Designing a helical minibinder against FliS

The site on the Brevibacillus flagellar export chaperone FliS posed a mixed chemical problem. Its helices presented leucine, isoleucine and aromatic side chains among glutamates, glutamines and an arginine, so a binder had to cover greasy surface without stranding polar groups. All structures here were modelled, and every gain, loss or tie in binding was a computed verdict rather than a measurement.

Target sequence: MSNLLQQNAYLRNSIDTAQPAQLLIMLYDGAIKFAKLTIEAIKENKIVEAHNYNLRVQNIIEELMSTLNHDYEISKQLHSLYEFYLHLLITANMTKDIAPIQEFLAQFTELRNSWLQASKVARSNG

Starting binder, 91 residues: MSEKEEIKKMFEKLEKEAEKLKKEIKKRGKKDKNSRKYKYFDKQVKEIKKVLKKLKKKLGSASSKELAIIALQLVVLKLLIEFWIYIIQKE

In the starting model, the binder's third helix made most of the contacts. Its Leu72, Val76, Leu79 and Phe83 lay along a target surface that included Ile74, Leu78, Leu81, Phe84, Leu111 and Trp115, while its Lys58 and Lys78 paired with the target's Glu73 and Glu110. Every replacement below was made in the binder, and each variant was compared with the best design so far.

1. With lysine 43 to asparagine and valine 76 to isoleucine, the variant was expected to bind about as well as the start. Position 43, on the second helix, had no lasting target contact in either form. Ile76 met the target's Ile74, Gln77 and Leu78 just as valine had, suggesting room for an extra carbon but no reward for it. Neither replacement was kept.

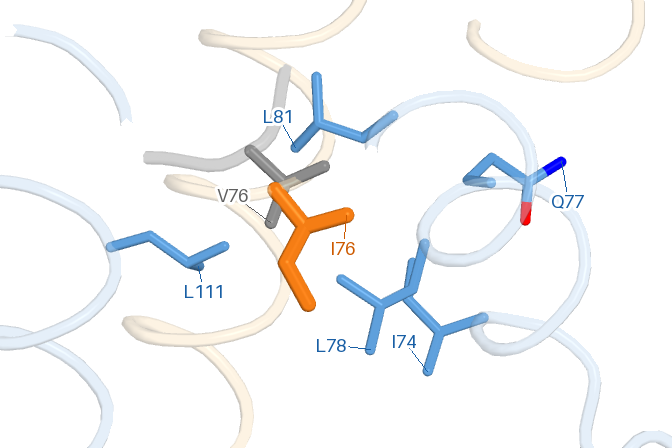
Valine 76 to isoleucine near the target's Ile74, Gln77 and Leu78, with the old side chain gray, the new one orange and target residues blue. Here and below, any dashes link polar atoms that lie close in one sampled model; some don't hold up in repeat predictions, and the text doesn't count them.

2. Lysine 65 to isoleucine and valine 76 to serine gave a variant expected to be a weaker binder. It could not be placed reliably on the target. Lys65 had only grazed the target's Val121 and Ala122, so the likelier cause was the small, polar serine facing the target's hydrophobic Ile74 and Leu78.

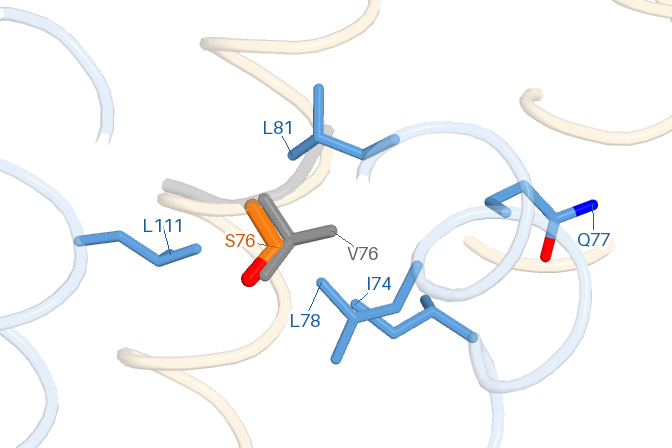
Valine 76 to serine beside the target's Ile74, Gln77 and Leu78.

3. A weaker binder was also expected from isoleucine 48 to leucine with lysine 78 to glutamine. No dependable complex emerged. Ile48 had made no persistent target contact, whereas Lys78 had formed a salt bridge with the target's Glu110. Losing that charge pair plausibly mattered, although an effect of Leu48 on the binder's fold remained possible.

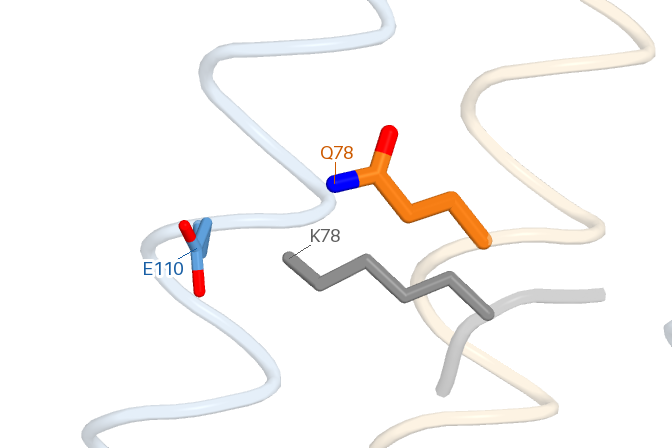
Lysine 78 to glutamine beside the target's Glu110.

4. Lysine 65 to histidine with leucine 72 to tyrosine left expected binding essentially unchanged. His65 rested against the target's Ala122. Tyr72 kept leucine's contacts with the target's Ser114 and Trp115 and added Leu111, while the binder's Phe83 reached the target's Gln107. The aromatic ring apparently fitted, but the extra contacts brought no net benefit, and the start remained the best design so far.

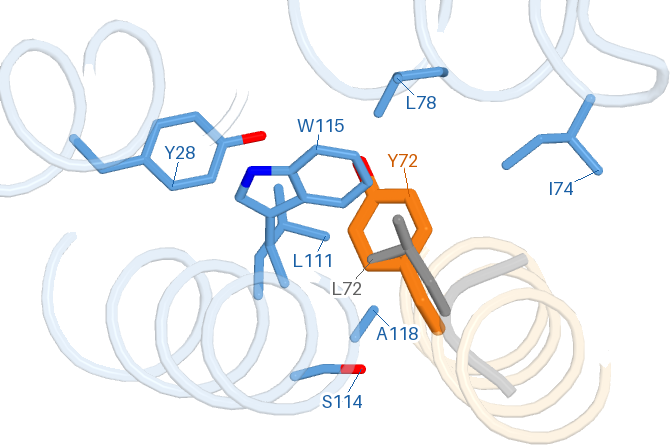
Leucine 72 to tyrosine among the target's Leu111, Ser114 and Trp115.

5. The variant carrying serine 64 to asparagine and phenylalanine 83 to methionine was expected to be a stronger binder. Asn64, like the serine, only brushed the target near Val121. Met83 retained the contact with the target's Phe84 and added Leu81, while the binder's Tyr86 and Ile87 gained contacts with the target's Leu88 and Phe84, respectively. A flexible methionine may have let this end of the helix settle closer, though its effect was not isolated. Both replacements were carried forward.

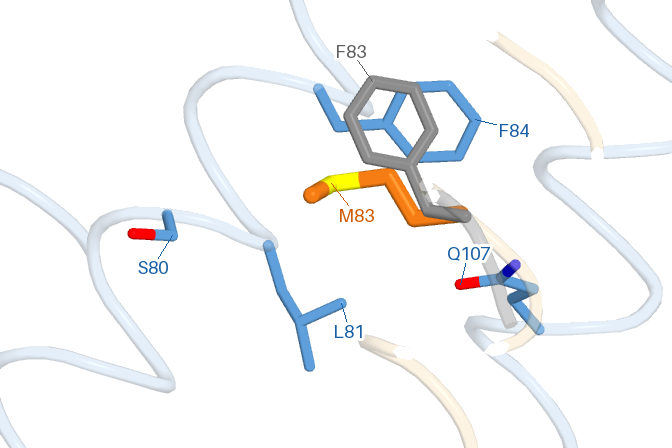
Phenylalanine 83 to methionine beside the target's Leu81 and Phe84.

6. Valine 75 to histidine and valine 76 to phenylalanine were expected to make a much weaker binder, and its position on the target was uncertain. Val75 had lain against the target's Glu110 and Ser114, and Val76 against its Gln77 and Leu78. Rings in place of these compact side chains could have held the helices apart.

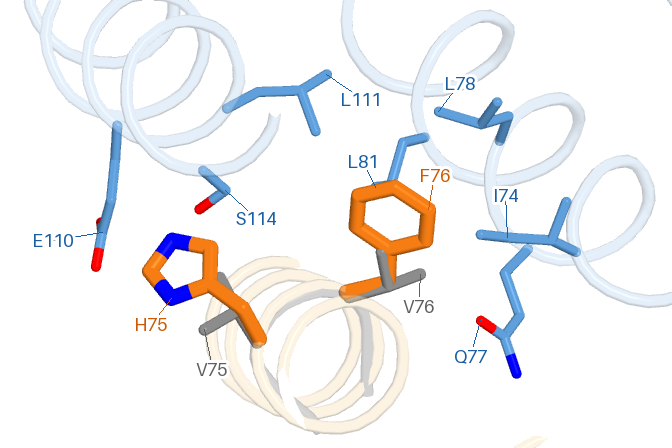
Valine 75 to histidine and valine 76 to phenylalanine near the target's Gln77, Leu78, Glu110 and Ser114.

7. After valine 51 to asparagine and methionine 83 to tryptophan, the expectation was a weaker binder. No trustworthy arrangement was found. The rigid indole may have been too bulky where methionine had met the target's Leu81 and Phe84. Val51 had scarcely reached the target's Gln77, but a polar asparagine there might have unsettled the binder's second helix.

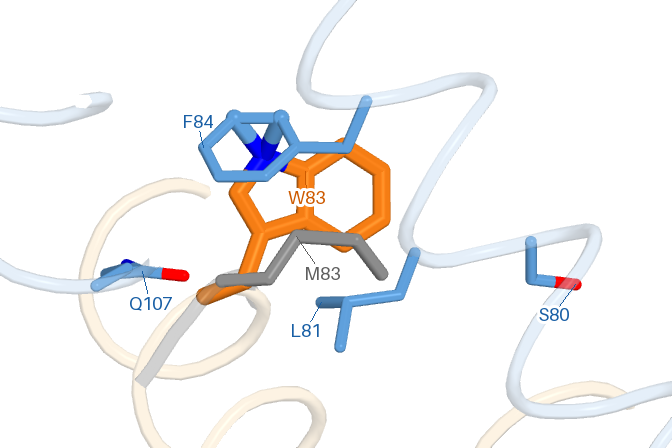
Methionine 83 to tryptophan beside the target's Leu81 and Phe84.

8. Leucine 79 to arginine, together with isoleucine 87 to valine, yielded what was expected to be a far weaker binder. The modelling did not settle on a complex. Leu79 had nestled against the target's Leu81, Gln107 and Leu111, a largely nonpolar setting where burying a charge would probably be costly. The shorter Val87 may also have lost its hold on the target's Phe84.

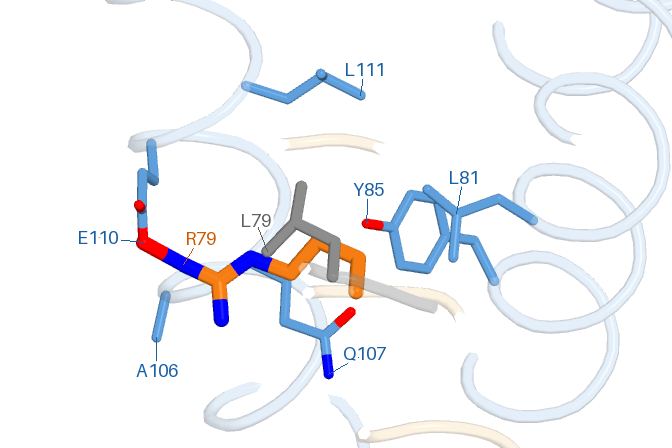
Leucine 79 to arginine among the target's Leu81, Gln107 and Leu111.

9. Glutamine 73 to asparagine and leucine 79 to methionine produced a variant expected to be a much weaker binder. It too lacked a reliable placement. The binder's Gln73 had hydrogen-bonded to the target's Glu73 and touched its Ile74, which the shorter asparagine might not reach. Methionine preserved the hydrophobic character of position 79 but not leucine's branched shape. Either change could have been responsible.

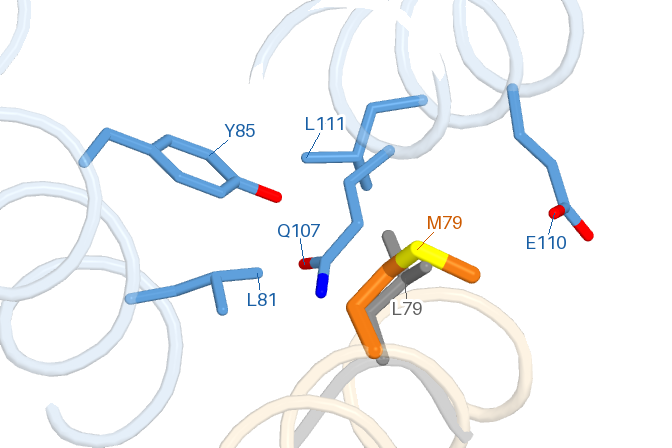
Leucine 79 to methionine among the target's Leu81, Gln107 and Leu111.

10. Combining leucine 55 to valine with tyrosine 86 to leucine was expected to give a far weaker binder, whose binding mode stayed unresolved. Leu55 had been in marginal contact with the target's Glu73, while Tyr86 had spanned its Phe84, Leu88 and Glu103. A ring with a polar tip seemed suited to that mixed patch, which leucine would cover less fully.

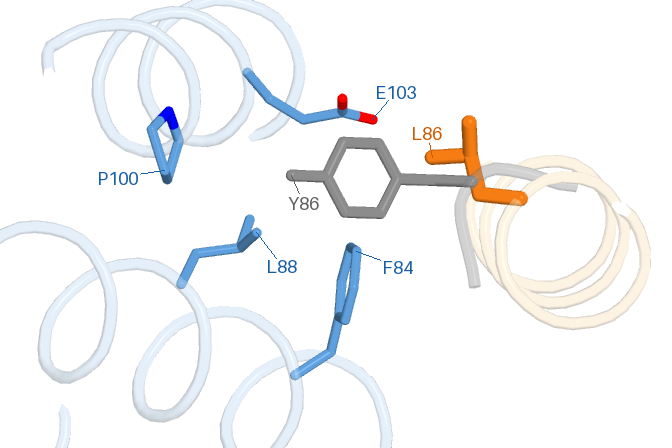
Tyrosine 86 to leucine near the target's Phe84, Leu88 and Glu103.

11. With lysine 58 to glutamate and lysine 65 to isoleucine, a much stronger binder was expected. Position 58 gave up its salt bridge with the target's Glu73, instead hydrogen-bonding to the target's Ser2 and touching its Leu4. Ile65 remained peripheral, skimming the target's Arg12, Val121 and Asn125. The binder's Leu55 and Ile69 now met the target's Leu4 and Asn8, and the binder's Glu66 paired with the target's Arg12. Removing positive charge may have helped recruit this N-terminal helix of the target. Both replacements entered the best design so far.

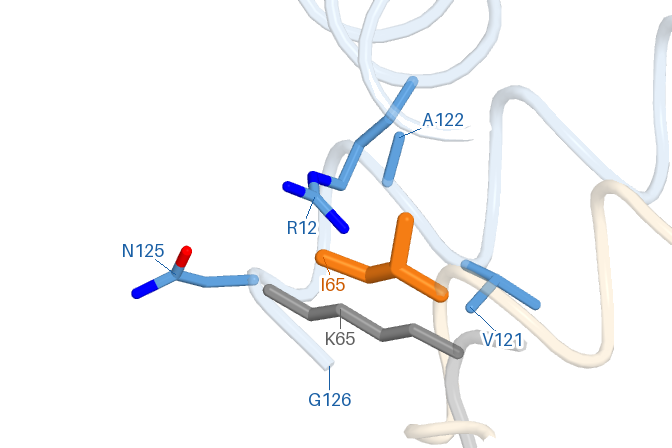
Lysine 65 to isoleucine near the target's Arg12, Val121 and Asn125.

12. Alanine 68 to leucine with valine 76 to phenylalanine was expected to leave a far weaker binder. The variant could not be docked with confidence. Ala68 had sat against the target's Ala118 and Val121, and Val76 against its Ile74, Gln77 and Leu78. Crowding was plausible at both positions, and it fitted the earlier result with Phe76.

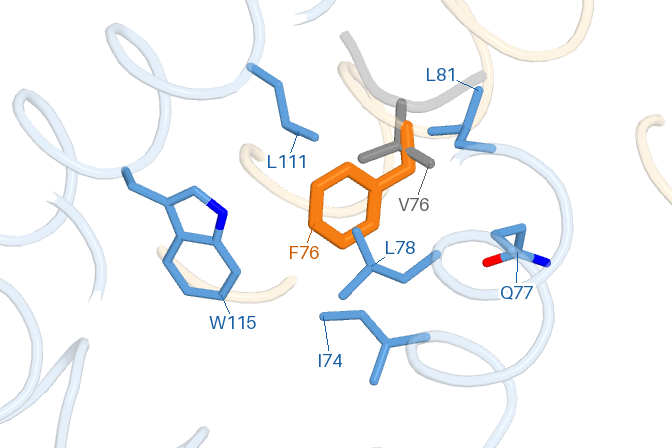
Valine 76 to phenylalanine among the target's Ile74, Gln77 and Leu78.

13. The charge reversals glutamate 58 to arginine and glutamate 66 to lysine were expected to make a weaker binder. Arg58 restored a salt bridge with the target's Glu73 in place of the contacts with its Ser2 and Leu4, and Lys66 lost the pairing with its Arg12. The binder's Leu55 and Ile69 also let go of the target's N-terminal helix. Holding that helix seemed worth more than the recovered bridge.

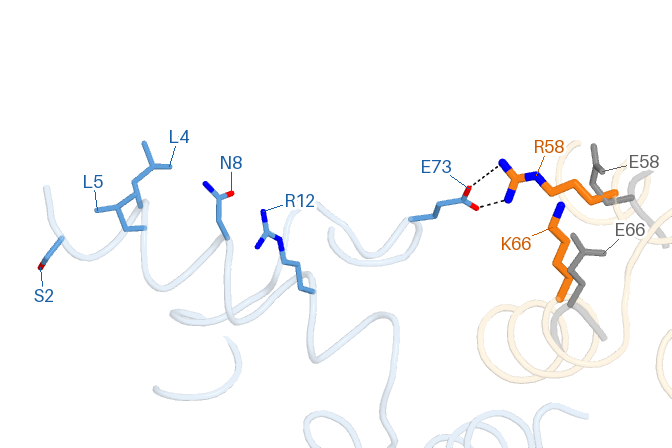
Glutamate 58 to arginine and glutamate 66 to lysine near the target's Ser2, Leu4, Arg12 and Glu73.

14. Isoleucine 65 to threonine and leucine 79 to serine likewise gave a variant expected to be a weaker binder. Thr65 made the same faint contacts as isoleucine. Ser79 still touched the target's Leu81 but no longer its Gln107 or Leu111, probably leaving that hollow underfilled. The binder's Val75 picked up the target's Leu111, but the salt bridge from Glu66 to the target's Arg12 disappeared.

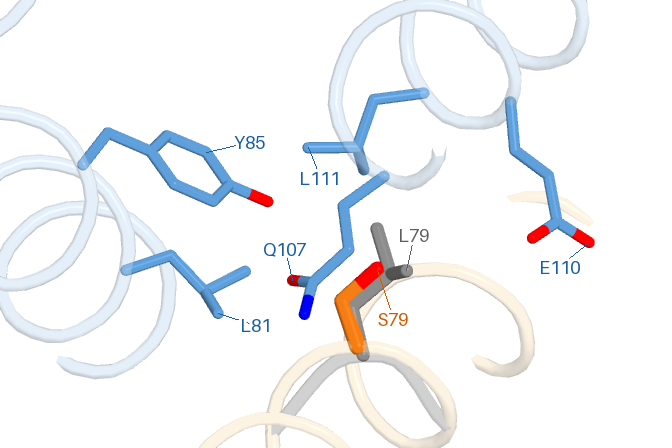
Leucine 79 to serine among the target's Leu81, Gln107 and Leu111.

15. A far weaker binder was expected from valine 75 to histidine with leucine 79 to methionine. No convincing complex was obtained. Histidine may have crowded the target's Glu110 and Ser114, where valine had rested, and methionine may have fitted poorly between its Leu81 and Leu111. Each had already appeared in a much weaker predicted binder, but neither was tried alone.

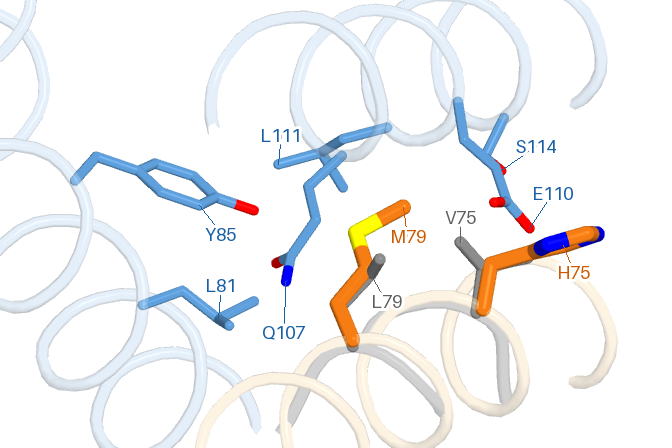
Valine 75 to histidine and leucine 79 to methionine near the target's Leu81, Glu110, Leu111 and Ser114.

16. Glutamine 73 to phenylalanine and glutamate 82 to arginine made a variant expected to be a stronger binder. Gln73 had touched the target's Leu11 and Ile74, whereas Phe73 lay against its Leu4, Glu73 and Ile74. Glu82 had sat near the target's like-charged Glu110, while Arg82 formed a salt bridge with its Glu103 and leaned on its Gln107. The binder's Ile70 also gained the target's Leu5. Better burial and charge matching apparently outweighed lost contacts at the binder's Glu58 and Ile69, and the approach of its Glu47 to the target's Glu73. Both replacements were kept.

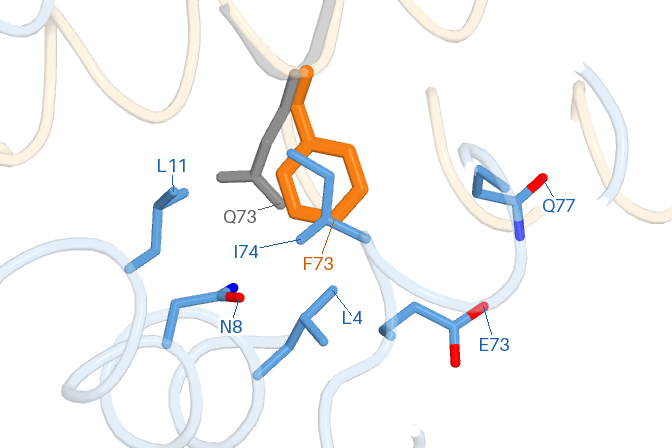
Glutamine 73 to phenylalanine near the target's Leu4, Leu11, Glu73 and Ile74.

17. With lysine 54 to leucine and methionine 83 to phenylalanine, the variant was expected to be a much weaker binder. Position 54 held no lasting target contact either way. Phe83 kept the target's Phe84 but lost its Leu81, reversing the gain in variant 5. Farther away, the binder's Glu66 and Ile69 lost the target's Arg12, and Ile70 moved from the target's Leu5 to Leu4. Although the binder's Leu77 and Leu80 gained contacts, the ring may have shifted the helix unfavorably. The local changes did not fully explain so large a drop.

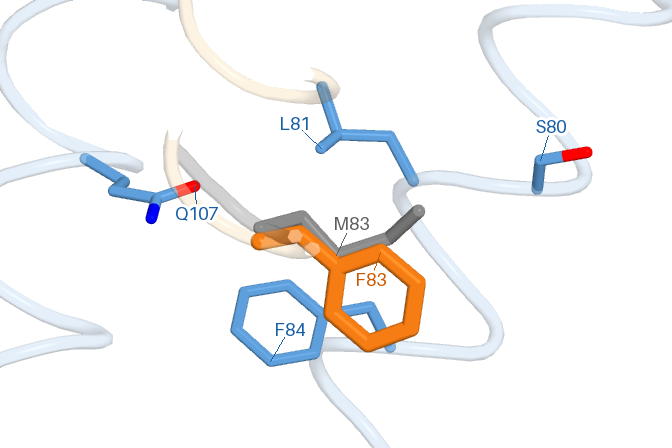
Methionine 83 to phenylalanine beside the target's Leu81 and Phe84.

Variant 16 was the best design overall, with a confidently modelled interface, and was expected to be a much stronger binder than the start. It carried Glu58, Asn64, Ile65, Phe73, Arg82 and Met83.

Final binder: MSEKEEIKKMFEKLEKEAEKLKKEIKKRGKKDKNSRKYKYFDKQVKEIKKVLKKLKKELGSASNIELAIIALFLVVLKLLIRMWIYIIQKE

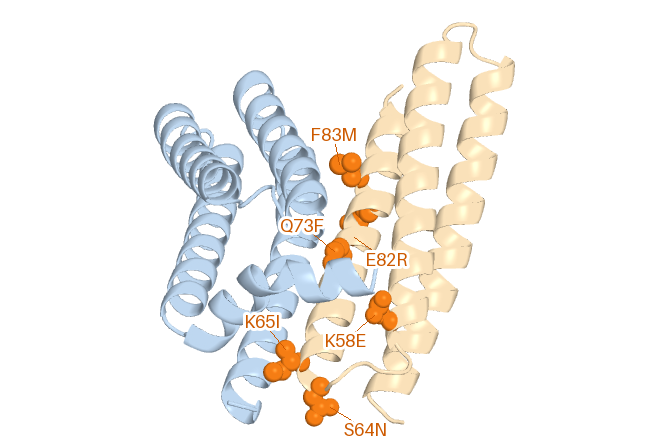
The final complex, with the target pale blue, the binder pale orange and side chains that differ from the start as orange spheres.

Since replacements came in pairs, preferences at single positions remained inferences. The predictions favored a closely fitted hydrophobic face on the binder's third helix: small residues at 68 and 75, leucine or tyrosine at 72, valine or isoleucine at 76, leucine at 79, methionine at 83 and tyrosine at 86. Around it, they favored positive side chains at 78 and 82 for the target's Glu110 and Glu103. To hold the target's N-terminal helix, they favored glutamates at 58 and 66, with Ile69, Ile70 and Phe73 supplying nonpolar contact. The features to avoid were rings at 75, 76 or 83, serine at 76, departures from leucine at 79, and positive charge at 58 and 66.